Q: The target is an Immunity protein 63 domain-containing protein from Bacillales, possibly a single domain of it. Its site mixes hydrophobic side chains with acids and bases, so a binder must cover greasy surface while satisfying the charges nearby. The binder is a nanobody.

Target: MINLQERLDRAAKINDLIKYIGEIDKNRYKPLLHSKNEEDTFTQGYFIFAENGLLYFIDSYTRKAIRPIDSARYQRDHYFSHGGNMWWLVQSFAQFIMTGKEGQLRDYKEIWGFDYETTMLVREKAKQIGFISSVDYPHHLYMNPEKRVSKIH

Starting nanobody: QVQLVESGGGVVQPGRSLRLSCAASGSILGILTMGWYRQAPGKQRELVASIYIYSTSTNYADSVKGRFTISRDNSKNTMYLQMNSLKPEDTAVYYCYALNINIYDDRYLGPEKYWGQGTQVTVSS

Predicted structure:
């Protein structure tokens, strides 16, 4: 009983994060996060609970309602509009919504193609809503990519 | 199916306050947006305020910003409109409104709209 209200609150927080990412995202080729309020509810991917109490992710590009937890591999491979790294993020969001378990945000280039500063803005928002830990961002992820040295041979 | 029941309308003097309530029942988990519209005599129905269920956002018409506050009590599935500093121009029938998601099988079918019956608010000397 208490878990339903907590889950609704966390879903709202995650959907706010998705909307925020879409507002600062200059890369319009990633529909999960594509939205500029063309319509109030259906211009980006987001999470909702259906009448049966199950959590769904609405993929705005494919127009499919996908079970992010316990989904068949076929649904992931054919209903979700993005690749596996974005699917991993969607699953992390879903676990946070359902259980409150903190997630992780992977390398910004791997997921969204964001530059370093934009990645930090997204991470700050994720910390504010409790999705990721406020203390643990590995130092090497803050390094300027140009300073990484290819080794040798 | 969602049912919406408004209450709290009435006649008040300018400068006073009213609080409208809208209780939602039925298939409430699928509600995406709730809000209030109003219609004055001879005018078109206009949005007053809305609250998004799966977001922390709210929206207000310019004419009511700073005077009206929309809120929701999720434990009671009830939405409120606190109307302060009422003006004669706020006289209208106020309608509760909900937008509910509709999923059949694995397809999103678009939202369904639901309206309450309306409650009269009259601001006069």
């Amino acid at each position: 009983m208490i878990n339903l209200q907590e889950r609704l609150d966390r879903a709202a927080k995650i959907n706010d994060l998705i909307k925020y990412i879409g507002e600062i995202d200059k890369n319009r080729y990633k529909p999960l996060l594509h939205s500029k309020n063309e319509e109030d509810t259906f211009t980006q991917g987001y999470f909702i609970f259906a009448e049966n109490g199950l959590l769904y992710f609405i993929d705005s590009y494919t127009r499919k309602a996908i079970r992010p937890i316990d989904s068949a591999r076929y649904q992931r491979d054919h209903y979700f509009s993005h690749g596996g790294n974005m699917w991993w993020l969607v699953q992390s969001f879903a676990q946070f919504i359902m259980t409150g378990k903190e997630g992780q945000l992977r390398d910004y280039k791997e997921i969204w193609g964001f530059d370093y500063e934009t990645t930090m803005l997204v991470r700050e928002k994720a910390k504010q809503i409790g999705f990721i830990s406020s203390v643990d961002y590995p130092h090497h992820l803050y390094m300027n990519p140009e300073k990484r040295v290819s080794k040798i041979h | 199916q969602v049912q919406l029941v408004e209450s709290g309308g009435g006649v008040v003097q300018p400068g006073r306050s009213l609080r409208l309530s809208c209780a939602a029942s039925g298939s409430i988990l699928g509600i995406l947006t709730m809000g209030w519209y109003r219609q004055a005599p001879g005018k078109q129905r206009e949005l007053v305020a809305s609250i998004y269920i799966y977001s922390t956002s709210t929206n207000y018409a310019d004419s009511v910003k700073g005077r009206f506050t929309i809120s929701r009590d999720n434990s009671k599935n009830t939405m409120y409109l606190q109307m302060n500093s009422l003006k004669p121009e706020d006289t209208a029938v106020y309608y509760c409104y909900a937008l509910n998601i509709n999923i059949y099988d694995d397809r999103y079918l678009g939202p369904e709209k639901y309206w309450g019956q309306g409650t009269q608010v009259t601001v006069s000397s």

How are substitutions judged?

A: All structures and binding effects here are computed, not measured. Each trial is compared with the current lead, the best design so far. Numbering is sequential along each chain and follows no antibody scheme.

Q: Trial 1 makes N100Q and I103Y in CDR3. What happens?

A: N100 has no steady partner, while I103 rests on target A65. The pair is predicted to weaken binding greatly. No reliable pose emerges, so neither substitution can be blamed.

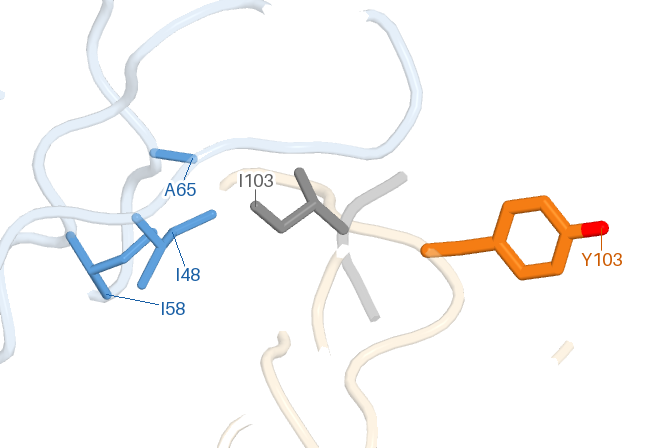
I103Y is overlaid on the earlier pose near target I48, I58 and A65, with the old side chain gray, the new one orange and target residues blue. Dashes in these pictures mark polar contacts in a single prediction; the text follows the consensus of the predictions, so the two can differ.

Q: Trial 2 combines G30R in CDR1 with S55K in CDR2. How does that fare?

A: G30 grazes target F49, and S55 grazes target A12 and D16. Predicted binding weakens sharply, and the pose is uncertain. Long, charged side chains may not fit where these small ones sit.

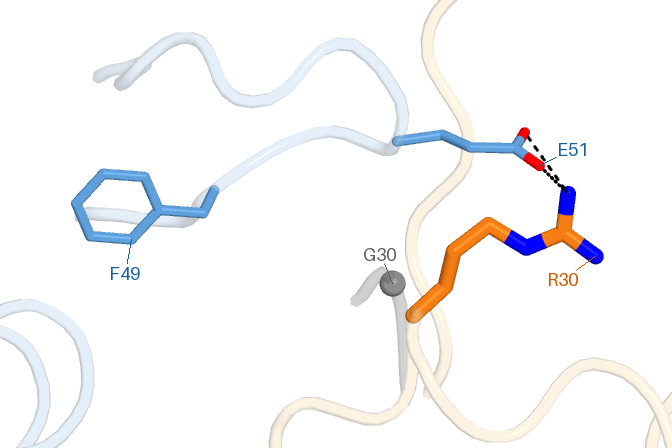
G30R is shown beside target F49 and E51.

Q: What about L29M and Y52N in trial 3?

A: In CDR1, L29 lies against target L4; in CDR2, Y52 just reaches target D40. Together the substitutions are predicted to weaken binding. With no dependable pose, the contacts offer no explanation.

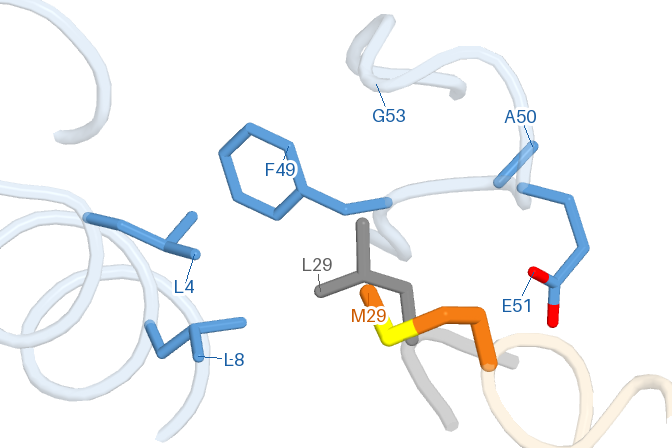
L29M is shown among target L4, L8, F49 and E51.

Q: Trial 4 is Y54F alone. What does that CDR2 tyrosine do?

A: It nestles among target L8, A11, I48 and F49. It also hydrogen-bonds to the backbone of F49, and its own backbone bonds to target N15. Phenylalanine is predicted to weaken binding. Its placement is uncertain, but since only the hydroxyl is removed, losing the bond to F49 is the likely cause.

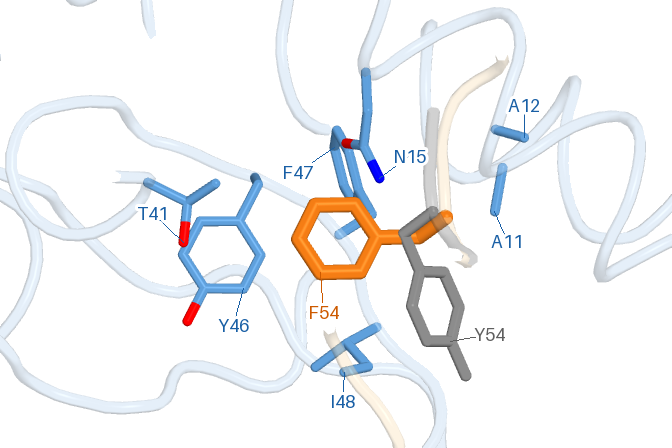
Y54F is shown with target A11, N15 and I48.

Q: And Y54F together with S27G, in trial 5?

A: Y54 has the same partners, and S27 in CDR1 touches and hydrogen-bonds to target E51. This time predicted binding weakens greatly, again without a settled pose. The larger loss suggests that S27 contributes, perhaps through its hydroxyl or by keeping the loop stiffer than glycine would.

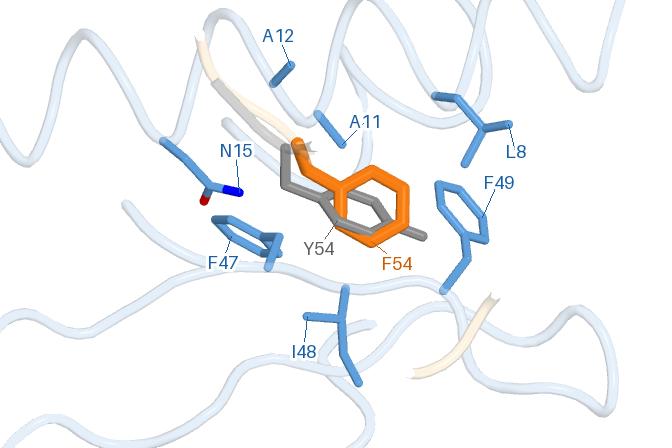
Y54F is shown with target L8, N15, I48 and F49.

Q: How does L29S do in trial 6?

A: L29 makes a hydrophobic contact with target L4. Serine is expected to weaken binding. Its contacts are unresolved, but a short polar group probably cannot cover that surface.

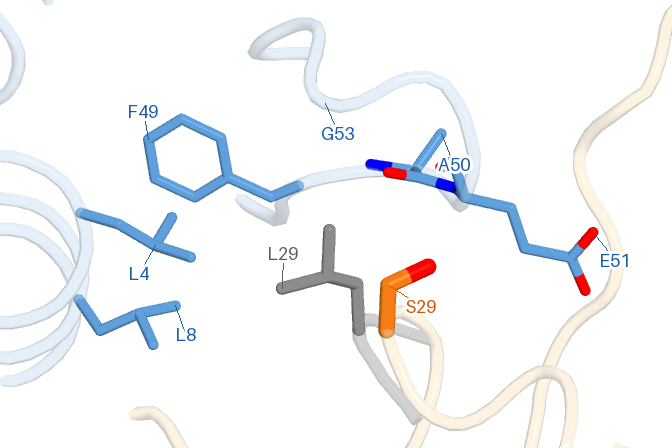
L29S is overlaid on the earlier pose near target L4, L8 and F49.

Q: Trial 7 introduces G30A and I101A. What follows?

A: G30 brushes target F49, and I101 in CDR3 sits against target I48 and I58. Predicted binding is essentially unchanged, so the starting design remains the current lead. A30 lightly touches target I48 and F49, and A101 only skims I48.

Elsewhere, binder L29 gains contact with target E51, and binder I103 with target A50. Binder D106 loses its backbone bond to target A65, while binder R107 no longer lies close to target K64. These changes may offset one another.

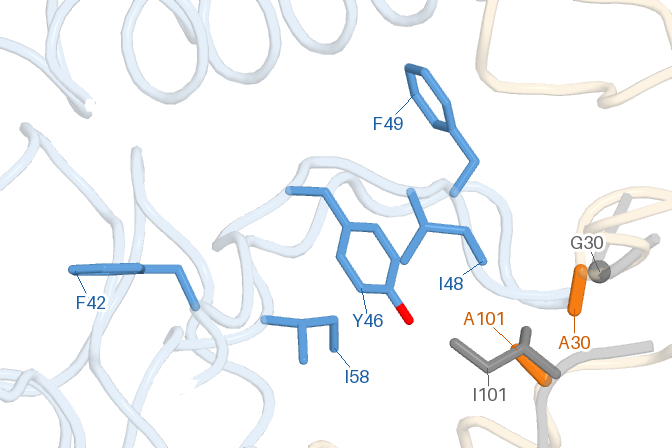
I101A and G30A are shown with target I48, F49 and I58.

Q: What does G30Y do in trial 8?

A: It replaces the glycine beside target F49 and is predicted to weaken binding. No trustworthy pose results; the ring may simply need more room than this position offers.

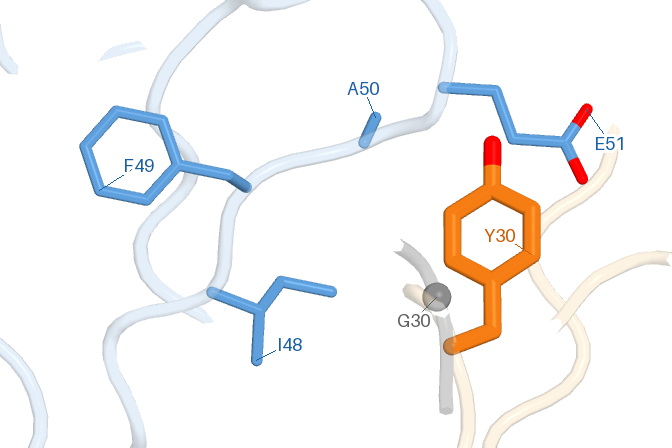
G30Y is shown near target I48, F49, A50 and E51.

Q: And Y54H in trial 9?

A: Y54 contacts target L8, A11, I48 and F49, and bonds to N15 and F49. With histidine, computed binding weakens and the pose is unclear. The smaller, more polar ring probably matches neither tyrosine's hydrophobic surface nor its reach.

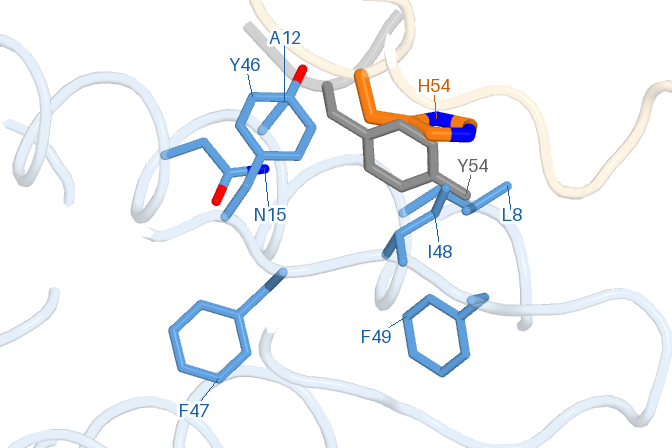
Y54H is shown among target L8, N15, I48 and F49.

Q: Trial 10 makes R107V and Y108W in CDR3. What is the effect?

A: R107 sits near target K64, positive beside positive, and Y108 only grazes target R63. The pair is predicted to strengthen binding and becomes the current lead.

V107 lightly touches target R63, K64 and A65. W108 lies against those residues plus target F42 and I58, and hydrogen-bonds to the target backbone at D59 and, through its own backbone, R63. Binder L29 trades target L4 for A50 and E51. Relieved repulsion and broader packing could each help, but this trial cannot separate them.

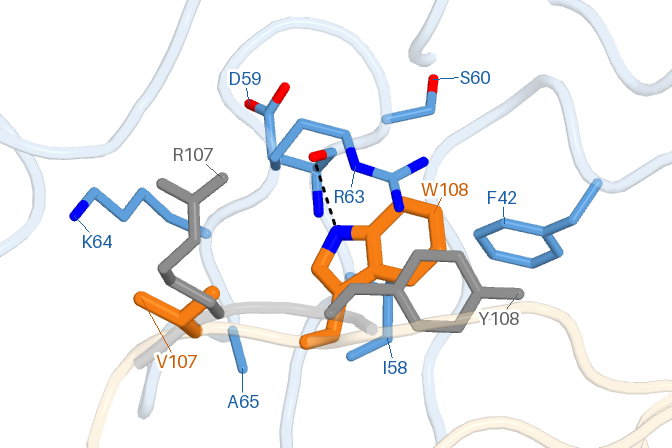
Y108W and R107V are shown with target F42, I58, D59, R63, K64 and A65.

Q: What comes of G30I with G110D in trial 11?

A: G30 now skims target F49 and E51, and G110 in CDR3 skims target R63. Binding is predicted to weaken substantially, with no reliable pose. Crowding at position 30 or lost flexibility at either glycine could be responsible.

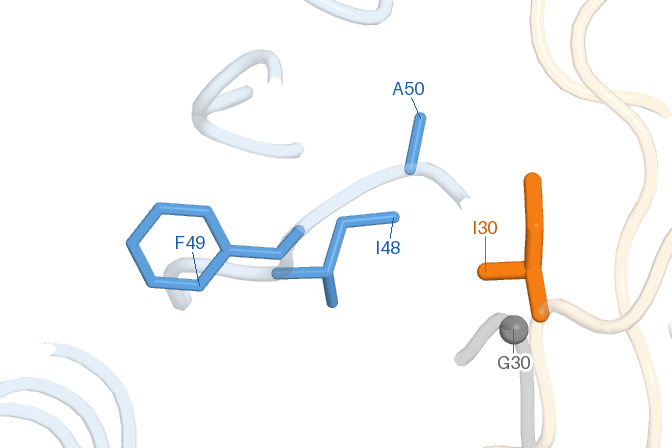
G30I is shown beside target I48, F49 and A50.

Q: Trial 12 pairs G30S with W108Y. How does it compare?

A: G30 has those light contacts, while W108 spreads over target F42, I58 and R63 through A65, bonding to D59 and R63. Predicted binding strengthens, making this the current lead, with V107 retained.

The backbone of S30 hydrogen-bonds to target E51. The restored Y108 rests on target I58, R63 and K64 without tryptophan's hydrogen bonds. A better grip on E51 is a plausible reason, though neither substitution is tested alone.

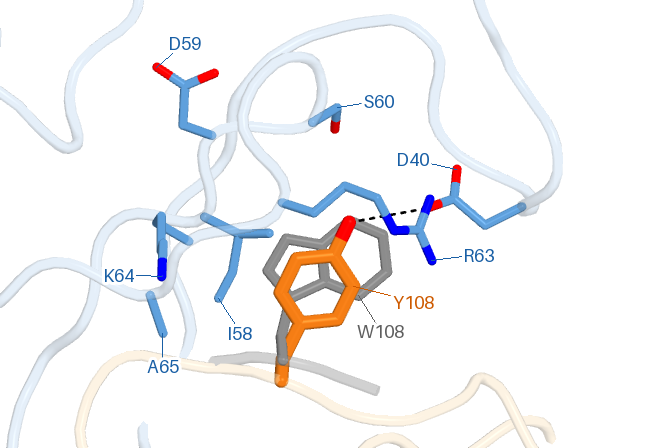
W108Y is shown with target I58, D59, R63 and K64.

Q: What about G26S and S55D in trial 13?

A: G26 in CDR1 just reaches target E51, and S55 now hydrogen-bonds to target D16. The combination is predicted to weaken binding greatly.

The pose shifts, and S26 finds no steady partner. D55 forms a salt bridge with target K19 and a hydrogen bond to target Y46, but puts its negative charge beside D16. Binder I28, L29 and S30 all lose their backbone bonds to E51. Repulsion and those losses probably outweigh the gains.

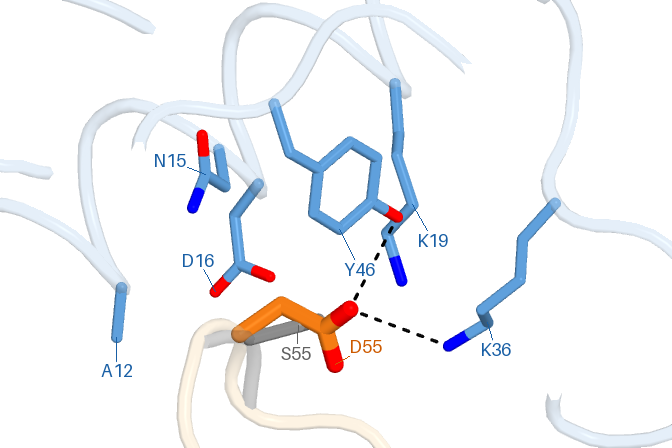
S55D is shown with target D16, K19 and Y46.

Q: Trial 14 is N100R. What changes?

A: N100 makes no lasting target contact. Arginine is predicted to strengthen binding, and this variant becomes the current lead.

R100 only brushes target E51, but the pose shifts. Binder L29 gains target L4 and F49 while leaving A50, and binder L32 gains target T41. Binder I101 leaves target I58, and binder D106 loses its backbone bond to target A65. Attraction to E51 or the altered seating may explain the gain; so faint a contact cannot settle it.

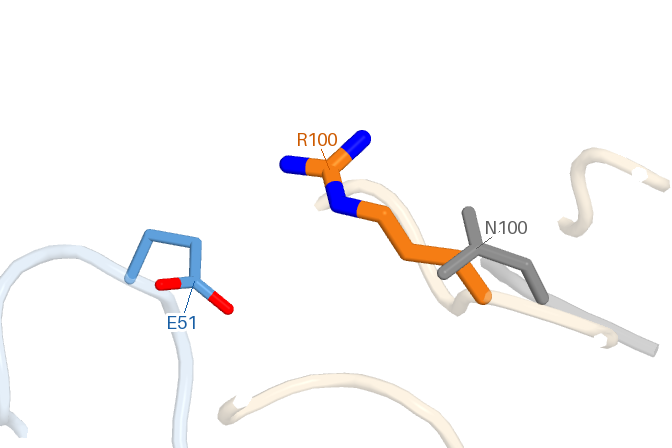
N100R is shown near target E51.

Q: How do T56L and Y108L fare in trial 15?

A: T56 in CDR2 hydrogen-bonds to target D16 through both side chain and backbone. Y108 lies against target I58, R63, K64 and A65. Modelled binding weakens, so the current lead stays.

L56 instead contacts target A12, and L108 keeps only I58. Binder S55 also loses its bond to D16, and both it and binder Y52 lose their packing against target F42. New contacts, including a bond from binder S57 to target K19, apparently do not compensate.

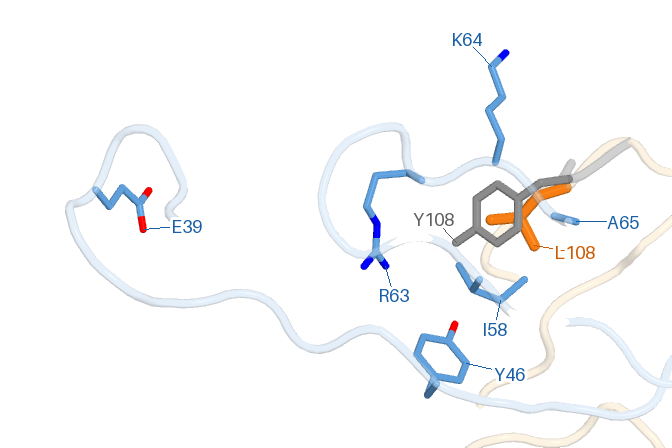
Y108L is shown with target I58, R63, K64 and A65.

Q: Which design is best overall?

A: The trial 14 design, which differs from the start by G30S, N100R and R107V. It is predicted to bind far more strongly than the start, with a confidently modelled interface.

Final nanobody: QVQLVESGGGVVQPGRSLRLSCAASGSILSILTMGWYRQAPGKQRELVASIYIYSTSTNYADSVKGRFTISRDNSKNTMYLQMNSLKPEDTAVYYCYALRINIYDDVYLGPEKYWGQGTQVTVSS

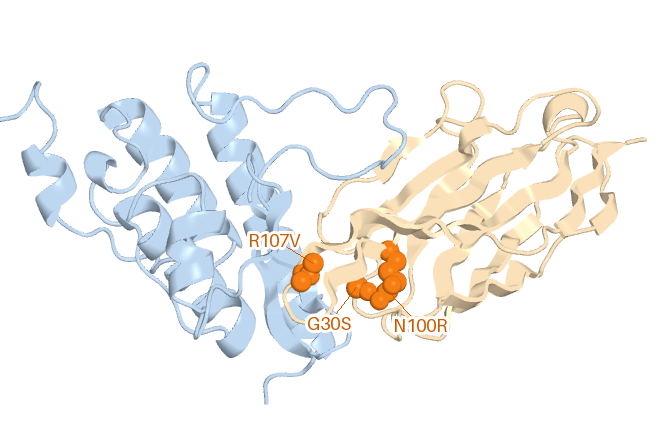
The final complex is shown with the target pale blue, the binder pale orange and side chains that differ from the start as orange spheres.

Q: What does this target want from a binder?

A: In CDR2, the predictions favor tyrosine at 54, whose ring and hydroxyl suit the patch around target I48 and F49, and small, neutral hydrogen-bond donors at 55 and 56 facing target D16. In CDR1, they favor serine at 27, leucine at 29 against target L4 and F49, and a small residue at 30, with the loop's backbone bonding to target E51.

In CDR3, they favor arginine at 100 and, on evidence from paired substitutions, an uncharged 107 and an aromatic 108. Binder L32, I101 and I103 add hydrophobic cover, and binder D106 forms a salt bridge with target R67, though their separate contributions are untested.

The predictions argue against bulk at binder position 30, against replacing Y54 even with a similar ring and, more tentatively, against like charges beside target D16 or K64.